# Nanobody design against a Kribbella DUF664 protein

The starting design is a 112-residue nanobody (VHH), set against a DUF664 domain-containing protein from Kribbella.

Target sequence, possibly one domain of the protein: MELTGSDFDRIRREHLRGVRRHDFALLWLAAEQRADALKARRREDSYLAGVVSTCRWIANAGVTFDEPIDGRHGESARSPIGCRSSSAIEELIESEASEAERLSARGWDPPGMPGYVAGVTATFAWTWRRSHRPPIEVSGLLAG

Starting nanobody: EVQLVESGGGLVQAGGSLRLSCVASGINVNLYFMAWYRQPPGNERDWVATINPEYIAYADSVKGRFTVSRDNAKNTLYLQMNSLEPEDTATYYCWDYNNGIWGQGTLVTVSS

This is the structural model for those sequences.
Amino acid sequence: MELTGSDFDRIRREHLRGVRRHDFALLWLAAEQRADALKARRREDSYLAGVVSTCRWIANAGVTFDEPIDGRHGESARSPIGCRSSSAIEELIESEASEAERLSARGWDPPGMPGYVAGVTATFAWTWRRSHRPPIEVSGLLAG
Amino acid sequence: EVQLVESGGGLVQAGGSLRLSCVASGINVNLYFMAWYRQPPGNERDWVATINPEYIAYADSVKGRFTVSRDNAKNTLYLQMNSLEPEDTATYYCWDYNNGIWGQGTLVTVSS
């Protein structure tokens, strides 16, 4: 997924706790670039998929389909656990983070997606639970 | 309450194709995170495929032959099964992650 300047401009401060919009944008860009590189090599990483899905929803990003679904070329990102089409707001972010933590504690993942819930949980831990550890290593995120 | 109803099962010769449907109805329908499973006669349920709009995964035994898709306007999940083999004989179930529920199943029989 290619990110645009308007995708970054739509990142809302109230969707982040203790993480600057710039630092979130660095994470999101790195996650998208790594996912694109893996897709190009026909490789999969479900943990990274969890990170990307969470970033897209927090940012209210559009998701473009490779092939039209029901004649549509894309849709707004859905929440990573509850799969809700509602835009991220503080109340829904809290609900999604709590559910991700509950599933992580049970060691559960969607079938065929090992590590997906861990990716979601690690992203919310950083963006919403004030963890100092980003879900993936990104150059420049520890520079502050 | 969400209910899932599978259909499209039947008898088909080896090498043939079938398309299964899973229609969801009820309160809080969400076909975002869904899966297909199958239960061969006398065996446990085996995972077949998982879908959400950003990720699709298949069991190794069906890769290249089966395709999962969805139609949100109809609240329907599909499983297109091509190049069917006798080992694909099973009752096929859809599973809704969001509500943690199963359908009643649809029987697929693949003859030699």

Numbering is sequential along each chain and follows no antibody scheme. Structures and outcomes here all come from computation, with no assay behind them.

The nanobody's F33 (CDR1), Y97 (CDR3) and framework residues Y37 and W47 gather around a target loop running from W108 to M113, and its T50 hydrogen-bonds to the backbone of target P111. From CDR2, E54 and Y55 reach a target helix bearing A49, S53 and R56. Binder Y32 rests against target C83.

## 1. P53F and A57S

The thing to know about P53F with A57S is that the pair is predicted to strengthen the interaction with the target. Both sit in CDR2. The proline only grazes target F65 and E75, whereas phenylalanine lies against both and against R78. Serine adds a hydroxyl and a hydrogen bond to the backbone of target G112. Either could account for the gain, and this candidate becomes the current lead.

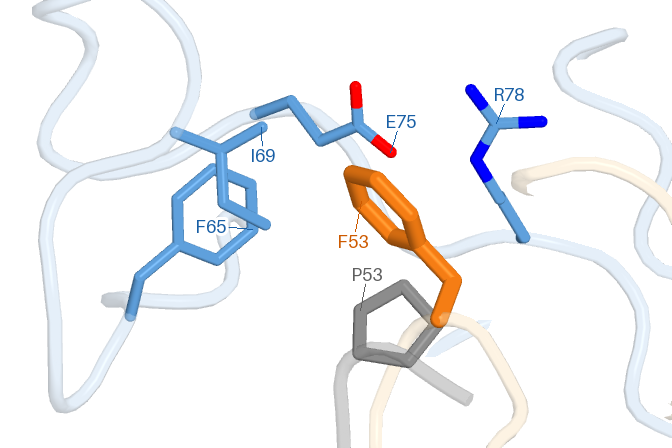
P53F beside target F65, I69, E75 and R78, with the old side chain gray, the new one orange and target residues blue. Dashes in these pictures mark polar contacts in a single prediction; the text counts only contacts that most of the models share.

## 2. S57G and Y97F

For S57G with Y97F, the prediction is no real change from the current lead, which stays. Glycine gives up the hydrogen bond to target G112. In CDR3, the more hydrophobic F97 trades target W108 for L103, D109, P110 and P111. A loss and a gain may cancel, or both may be minor.

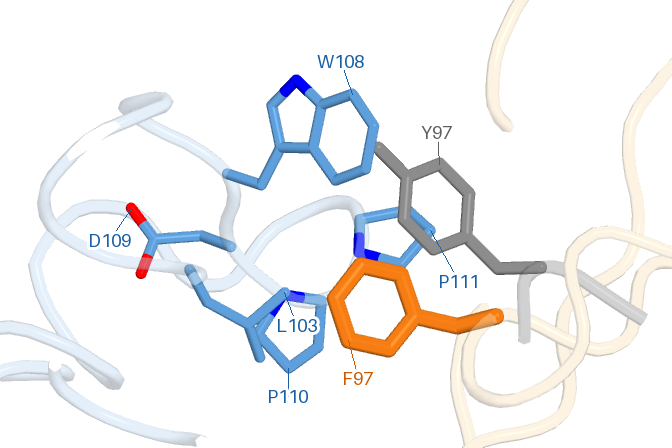
Y97F among target L103, W108, D109, P110 and P111.

## 3. F53Y and Y55G

It seems from the model that the F53Y, Y55G variant binds far less strongly than the current lead. It cannot be placed reliably on the target, so its contacts are unknown. Glycine removes the ring that met target A49 and M113, a plausible cost, though the added hydroxyl at binder position 53 may also matter.

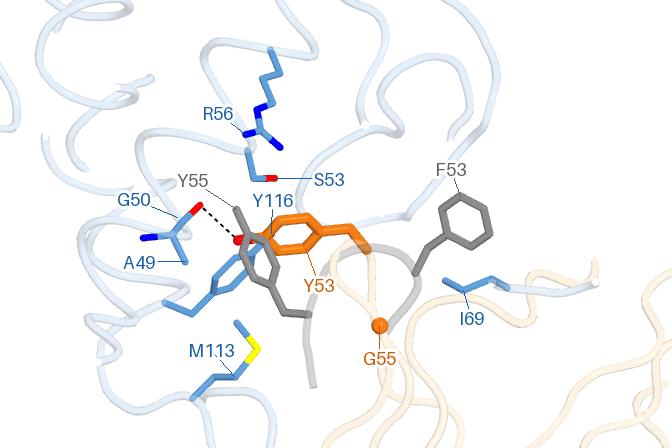
F53Y and Y55G, with target residues including A49, S53, R56 and M113.

## 4. N52D and F53S

N52D with F53S versus the current lead: predicted to be much weaker. Again no trustworthy pose emerges. Aspartate puts a charge where CDR2 brushes target C83 and Y116, and serine removes the ring that met target F65, E75 and R78. Either could be costly.

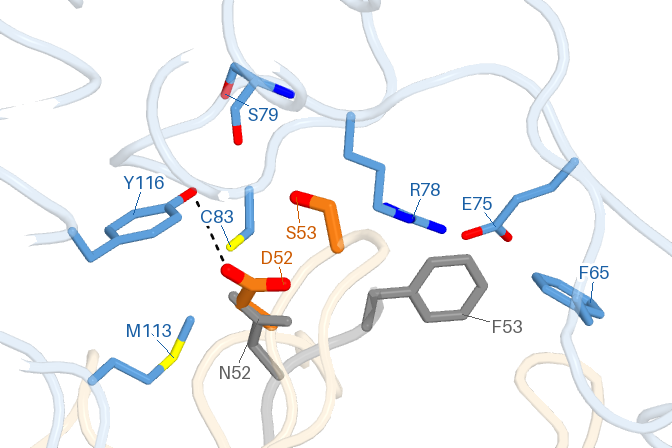
F53S and N52D, with target residues including F65, E75, R78 and Y116.

## 5. L31T

L31T is predicted to strengthen the interaction. Like leucine, the smaller, more polar threonine only skims target R78, G82 and C83 from CDR1. Elsewhere, binder A73 gains a backbone hydrogen bond to target D70, while binder F33 leaves target W108. The local contacts do not explain the gain. T31 joins the current lead.

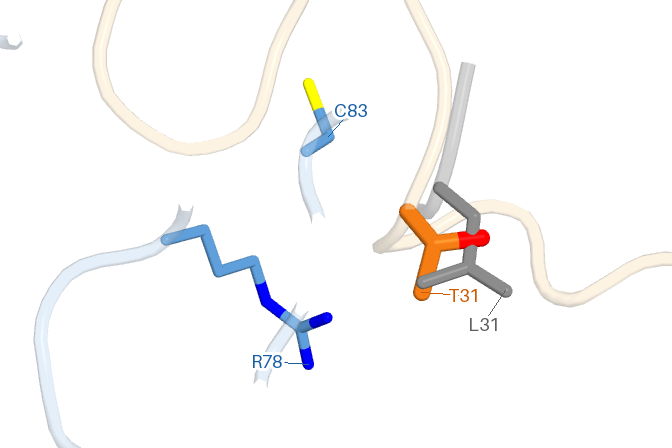
L31T near target R78 and C83.

## 6. N52L and Y55W

For N52L with Y55W, the model gives a large improvement on the current lead. Where asparagine hardly reaches target Y116, leucine nestles against P110, M113 and Y116. Tryptophan keeps target A49 and M113 and adds V52. Both edits plausibly bury more nonpolar surface, but their shares cannot be separated.

The pose also shifts: binder Y32 now engages target E75 and R78, binder F33 regains target W108, and binder F53 leaves target F65 and E75. Both edits are carried forward.

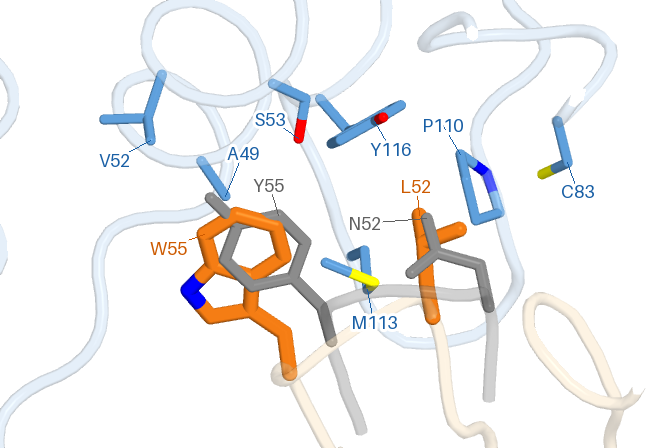
Y55W and N52L, with target residues including A49, V52, P110, M113 and Y116.

## 7. E54G and W55Y

The E54G, W55Y variant is expected to bind less strongly than the current lead. Glycine forfeits the salt bridge to target R56, and the smaller tyrosine keeps target A49 and M113 but no longer reaches V52. Both losses loosen CDR2's hold on the same helix, which probably explains the drop.

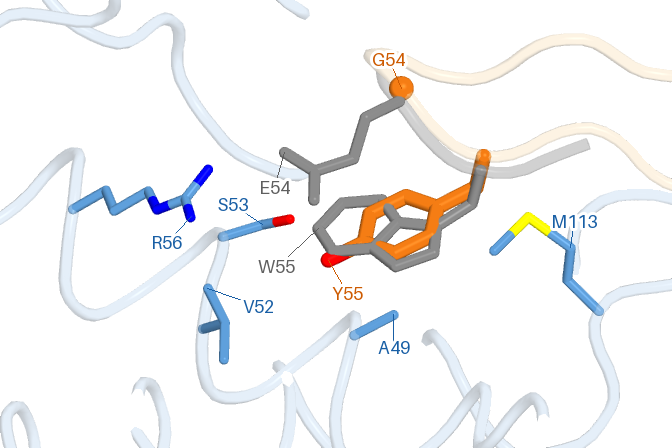
W55Y and E54G beside target A49, V52, S53, R56 and M113.

## 8. Y32R and F53R

Y32R with F53R versus the current lead: far weaker in the model. Binder Y32 loses its hydrogen bond to target E75 and its contact with R78. Binder F53 gives up its seat among target S53, R78, P80 and C83. Neither arginine makes more than glancing contact, perhaps because positive charges are poor replacements for flat rings beside target R78.

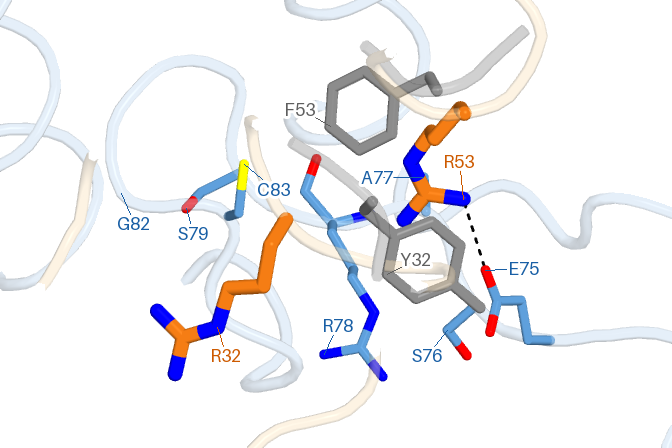
F53R and Y32R, with target residues including E75, A77, R78 and C83.

## 9. L52P and W55Y

L52P with W55Y is predicted to weaken the interaction greatly. Proline keeps target M113 but loses P110 and Y116, and tyrosine lies along the target helix without reaching M113. The pose shifts, pulling binder Y32 off target E75 and R78. W55Y also appears in the milder loss of candidate 7, which casts suspicion on the short, rigid proline without isolating it.

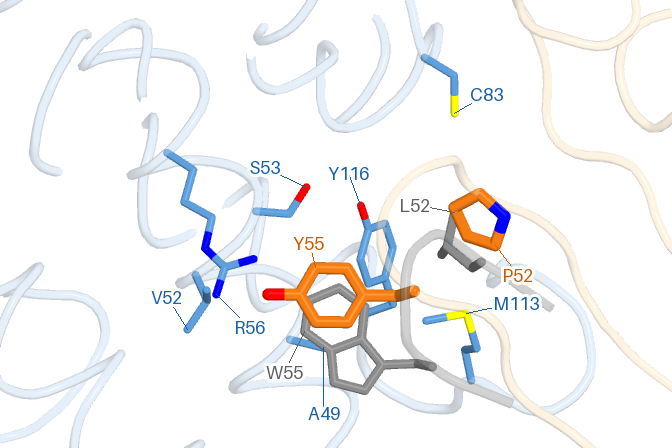
W55Y and L52P, with target residues including A49, V52, S53, M113 and Y116.

## 10. W55I and Y97F

W55I with Y97F comes out as a large predicted regression from the current lead. Isoleucine retains target M113 but loses A49 and V52, while F97 meets target W108 just as tyrosine does. Binder position 55 is therefore the likelier cause: being hydrophobic may not suffice without a ring broad enough to span helix and loop.

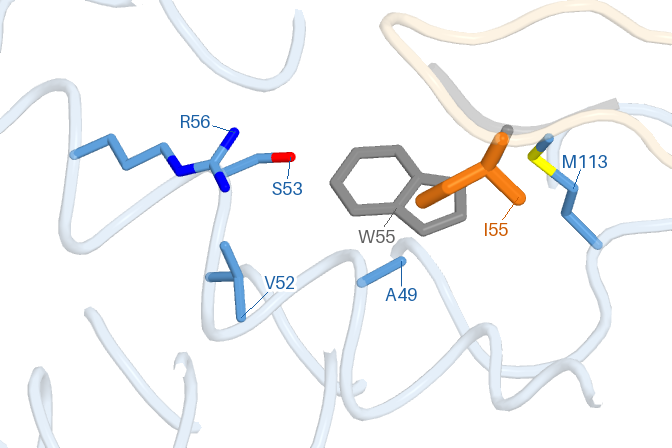
W55I near target A49, V52, S53, R56 and M113.

## 11. F53W and Y97L

The F53W, Y97L variant appears in the model to bind far less strongly than the current lead. Tryptophan moves to target V63 and A77, abandoning the site phenylalanine fills, possibly for lack of room. Leucine keeps target W108 and adds P110. In the shifted pose, binder F33 loses target W108 and P111.

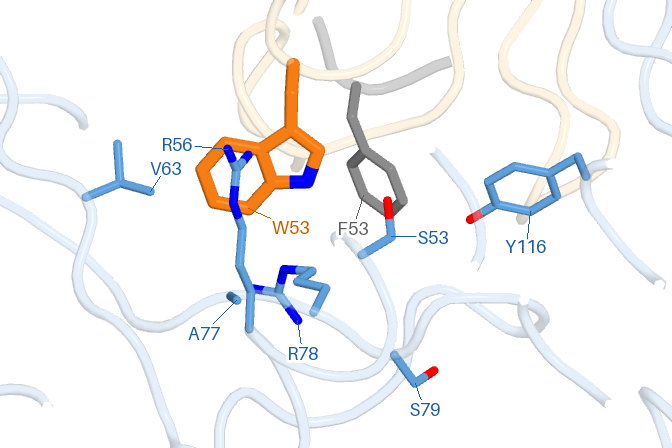
F53W, with target residues including S53, V63, A77 and R78.

## 12. N98L

N98L versus the current lead: predicted to be equivalent. This CDR3 asparagine hydrogen-bonds to the backbone of target G82 and touches C83. Leucine cannot make that side-chain bond but rests against both residues, so nonpolar contact may compensate. The current lead keeps N98.

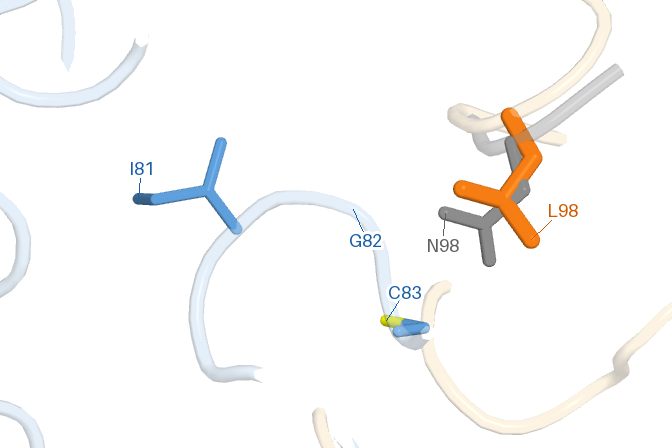
N98L beside target I81, G82 and C83.

## 13. L52F and F53K

The thing to know about L52F with F53K is that the pair sharply weakens the predicted interaction. F52 holds target M113 and Y116 but loses P110, and lysine finds no lasting partner. The pose shifts, and binder Y32 loses its bond to target E75. As with arginine, a flexible, charged chain seems a poor substitute for binder F53, though the bulkier F52 may contribute.

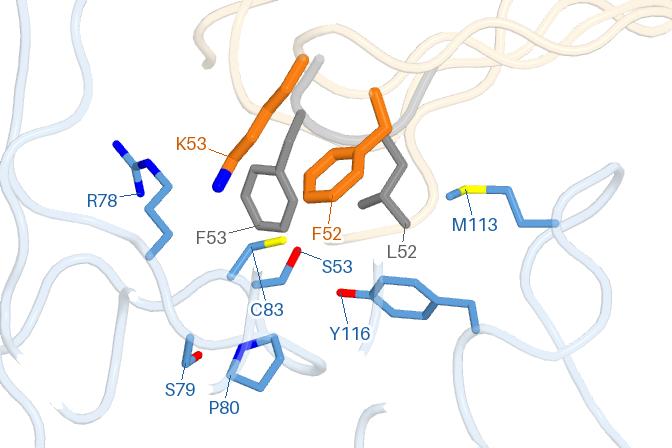
L52F and F53K, with target residues including R78, P80, M113 and Y116.

## 14. E54W and Y97F

For E54W with Y97F, the prediction is a regression from the current lead. Tryptophan exchanges the salt bridge with target R56 for contact with V63, while F97 stays against target W108. Together with candidate 7, this suggests that the negative charge is useful and that bulk does not replace it.

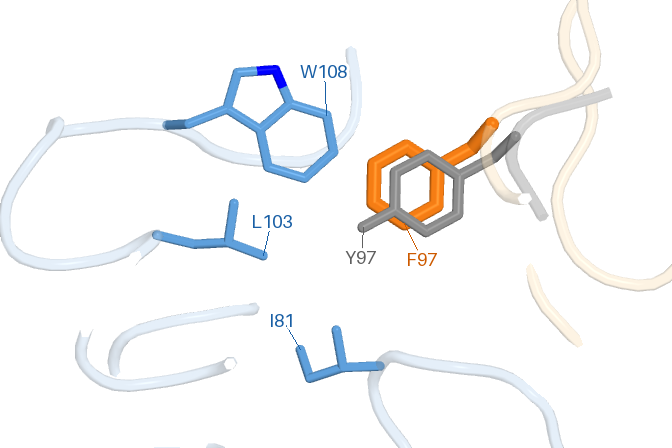
Y97F near target I81, L103 and W108.

## 15. L52Y and F53L

The L52Y, F53L variant is expected to bind much less strongly than the current lead. Tyrosine keeps only target Y116, and leucine merely brushes target R56 and V63. Binder T31 picks up hydrogen bonds to target E75 and R78 in the shifted pose, but binder F33 loses target W108 and P111. Shape appears to matter as well as hydrophobicity at these neighboring positions.

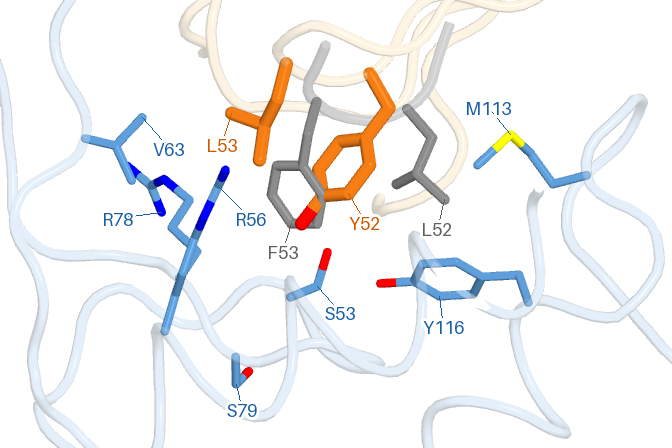
F53L and L52Y, with target residues including R56, V63, M113 and Y116.

## 16. Y32F and S57N

Y32F with S57N versus the current lead: about equal in the model. Phenylalanine loses the hydrogen bond to target E75, yet stays against E75 and R78 and adds F65. Asparagine preserves the bond to the backbone of target G112. The ring at binder position 32 may matter more than its hydroxyl. Neither edit is kept.

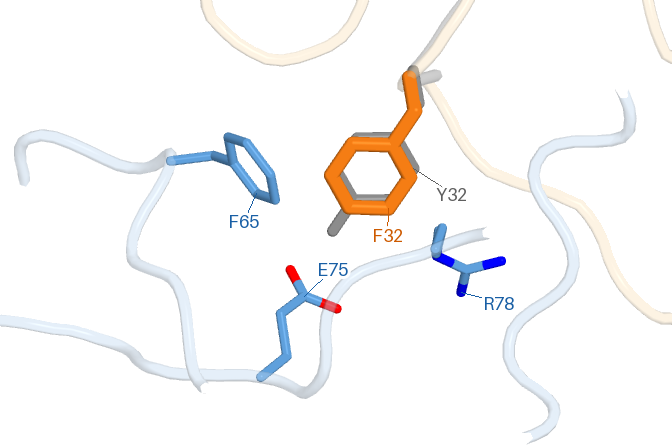
Y32F beside target F65, E75 and R78.

## 17. Y32D

Y32D is predicted to weaken the interaction. Aspartate loses target E75 and R78 and only grazes C83. It forms no salt bridge with the arginine, and the glutamate may repel it. As a lone edit, it supports the value of a ring here.

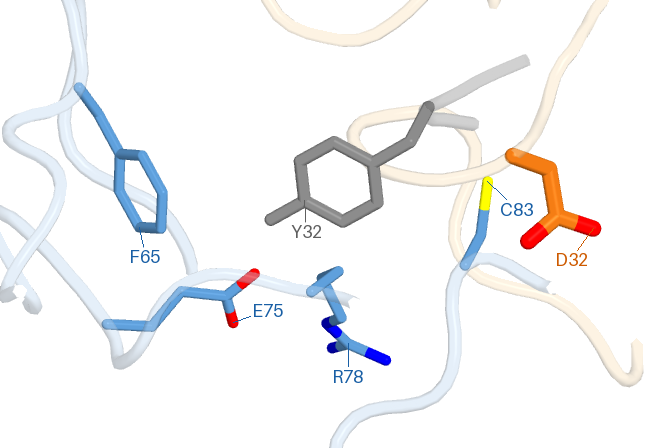
Y32D near target F65, E75, R78 and C83.

## The best design

The best design is candidate 6, carrying L31T, N52L, P53F, Y55W and A57S. Its interface is modelled with confidence, and it is predicted to bind far more strongly than the start.

Final nanobody: EVQLVESGGGLVQAGGSLRLSCVASGINVNTYFMAWYRQPPGNERDWVATILFEWISYADSVKGRFTVSRDNAKNTLYLQMNSLEPEDTATYYCWDYNNGIWGQGTLVTVSS

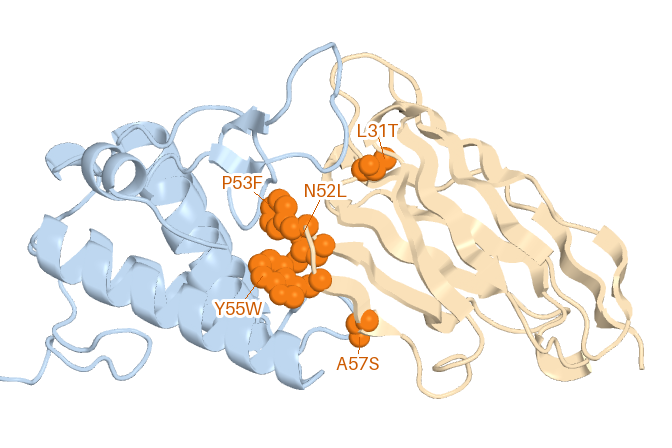
The final complex, with the target pale blue, the binder pale orange and the side chains that differ from the start as orange spheres.

## What this target wants

The predictions favor a closely fitted, largely hydrophobic CDR2, although most of the evidence comes from paired edits. They favor leucine at binder position 52, against target P110, M113 and Y116, and phenylalanine at 53, among target S53, R78, P80 and C83. Glutamate at binder position 54 pairs with target R56, and tryptophan at 55 spans target A49, V52 and M113.

In CDR1, they favor an aromatic ring at 32, beside target E75 and R78, and threonine over leucine at 31. Binder F33, W47 and T50, never edited, hold the target loop around P111. There seems to be more freedom at binder position 57 (serine or asparagine), 97 (tyrosine or phenylalanine) and 98 (asparagine or leucine).

The predictions argue against charge at binder positions 32, 52 and 53, removing the acid at 54, and shrinking the ring at 55. Extra bulk is no general remedy: every candidate that replaces L52 or F53, even with a larger aromatic, is predicted to bind far more weakly.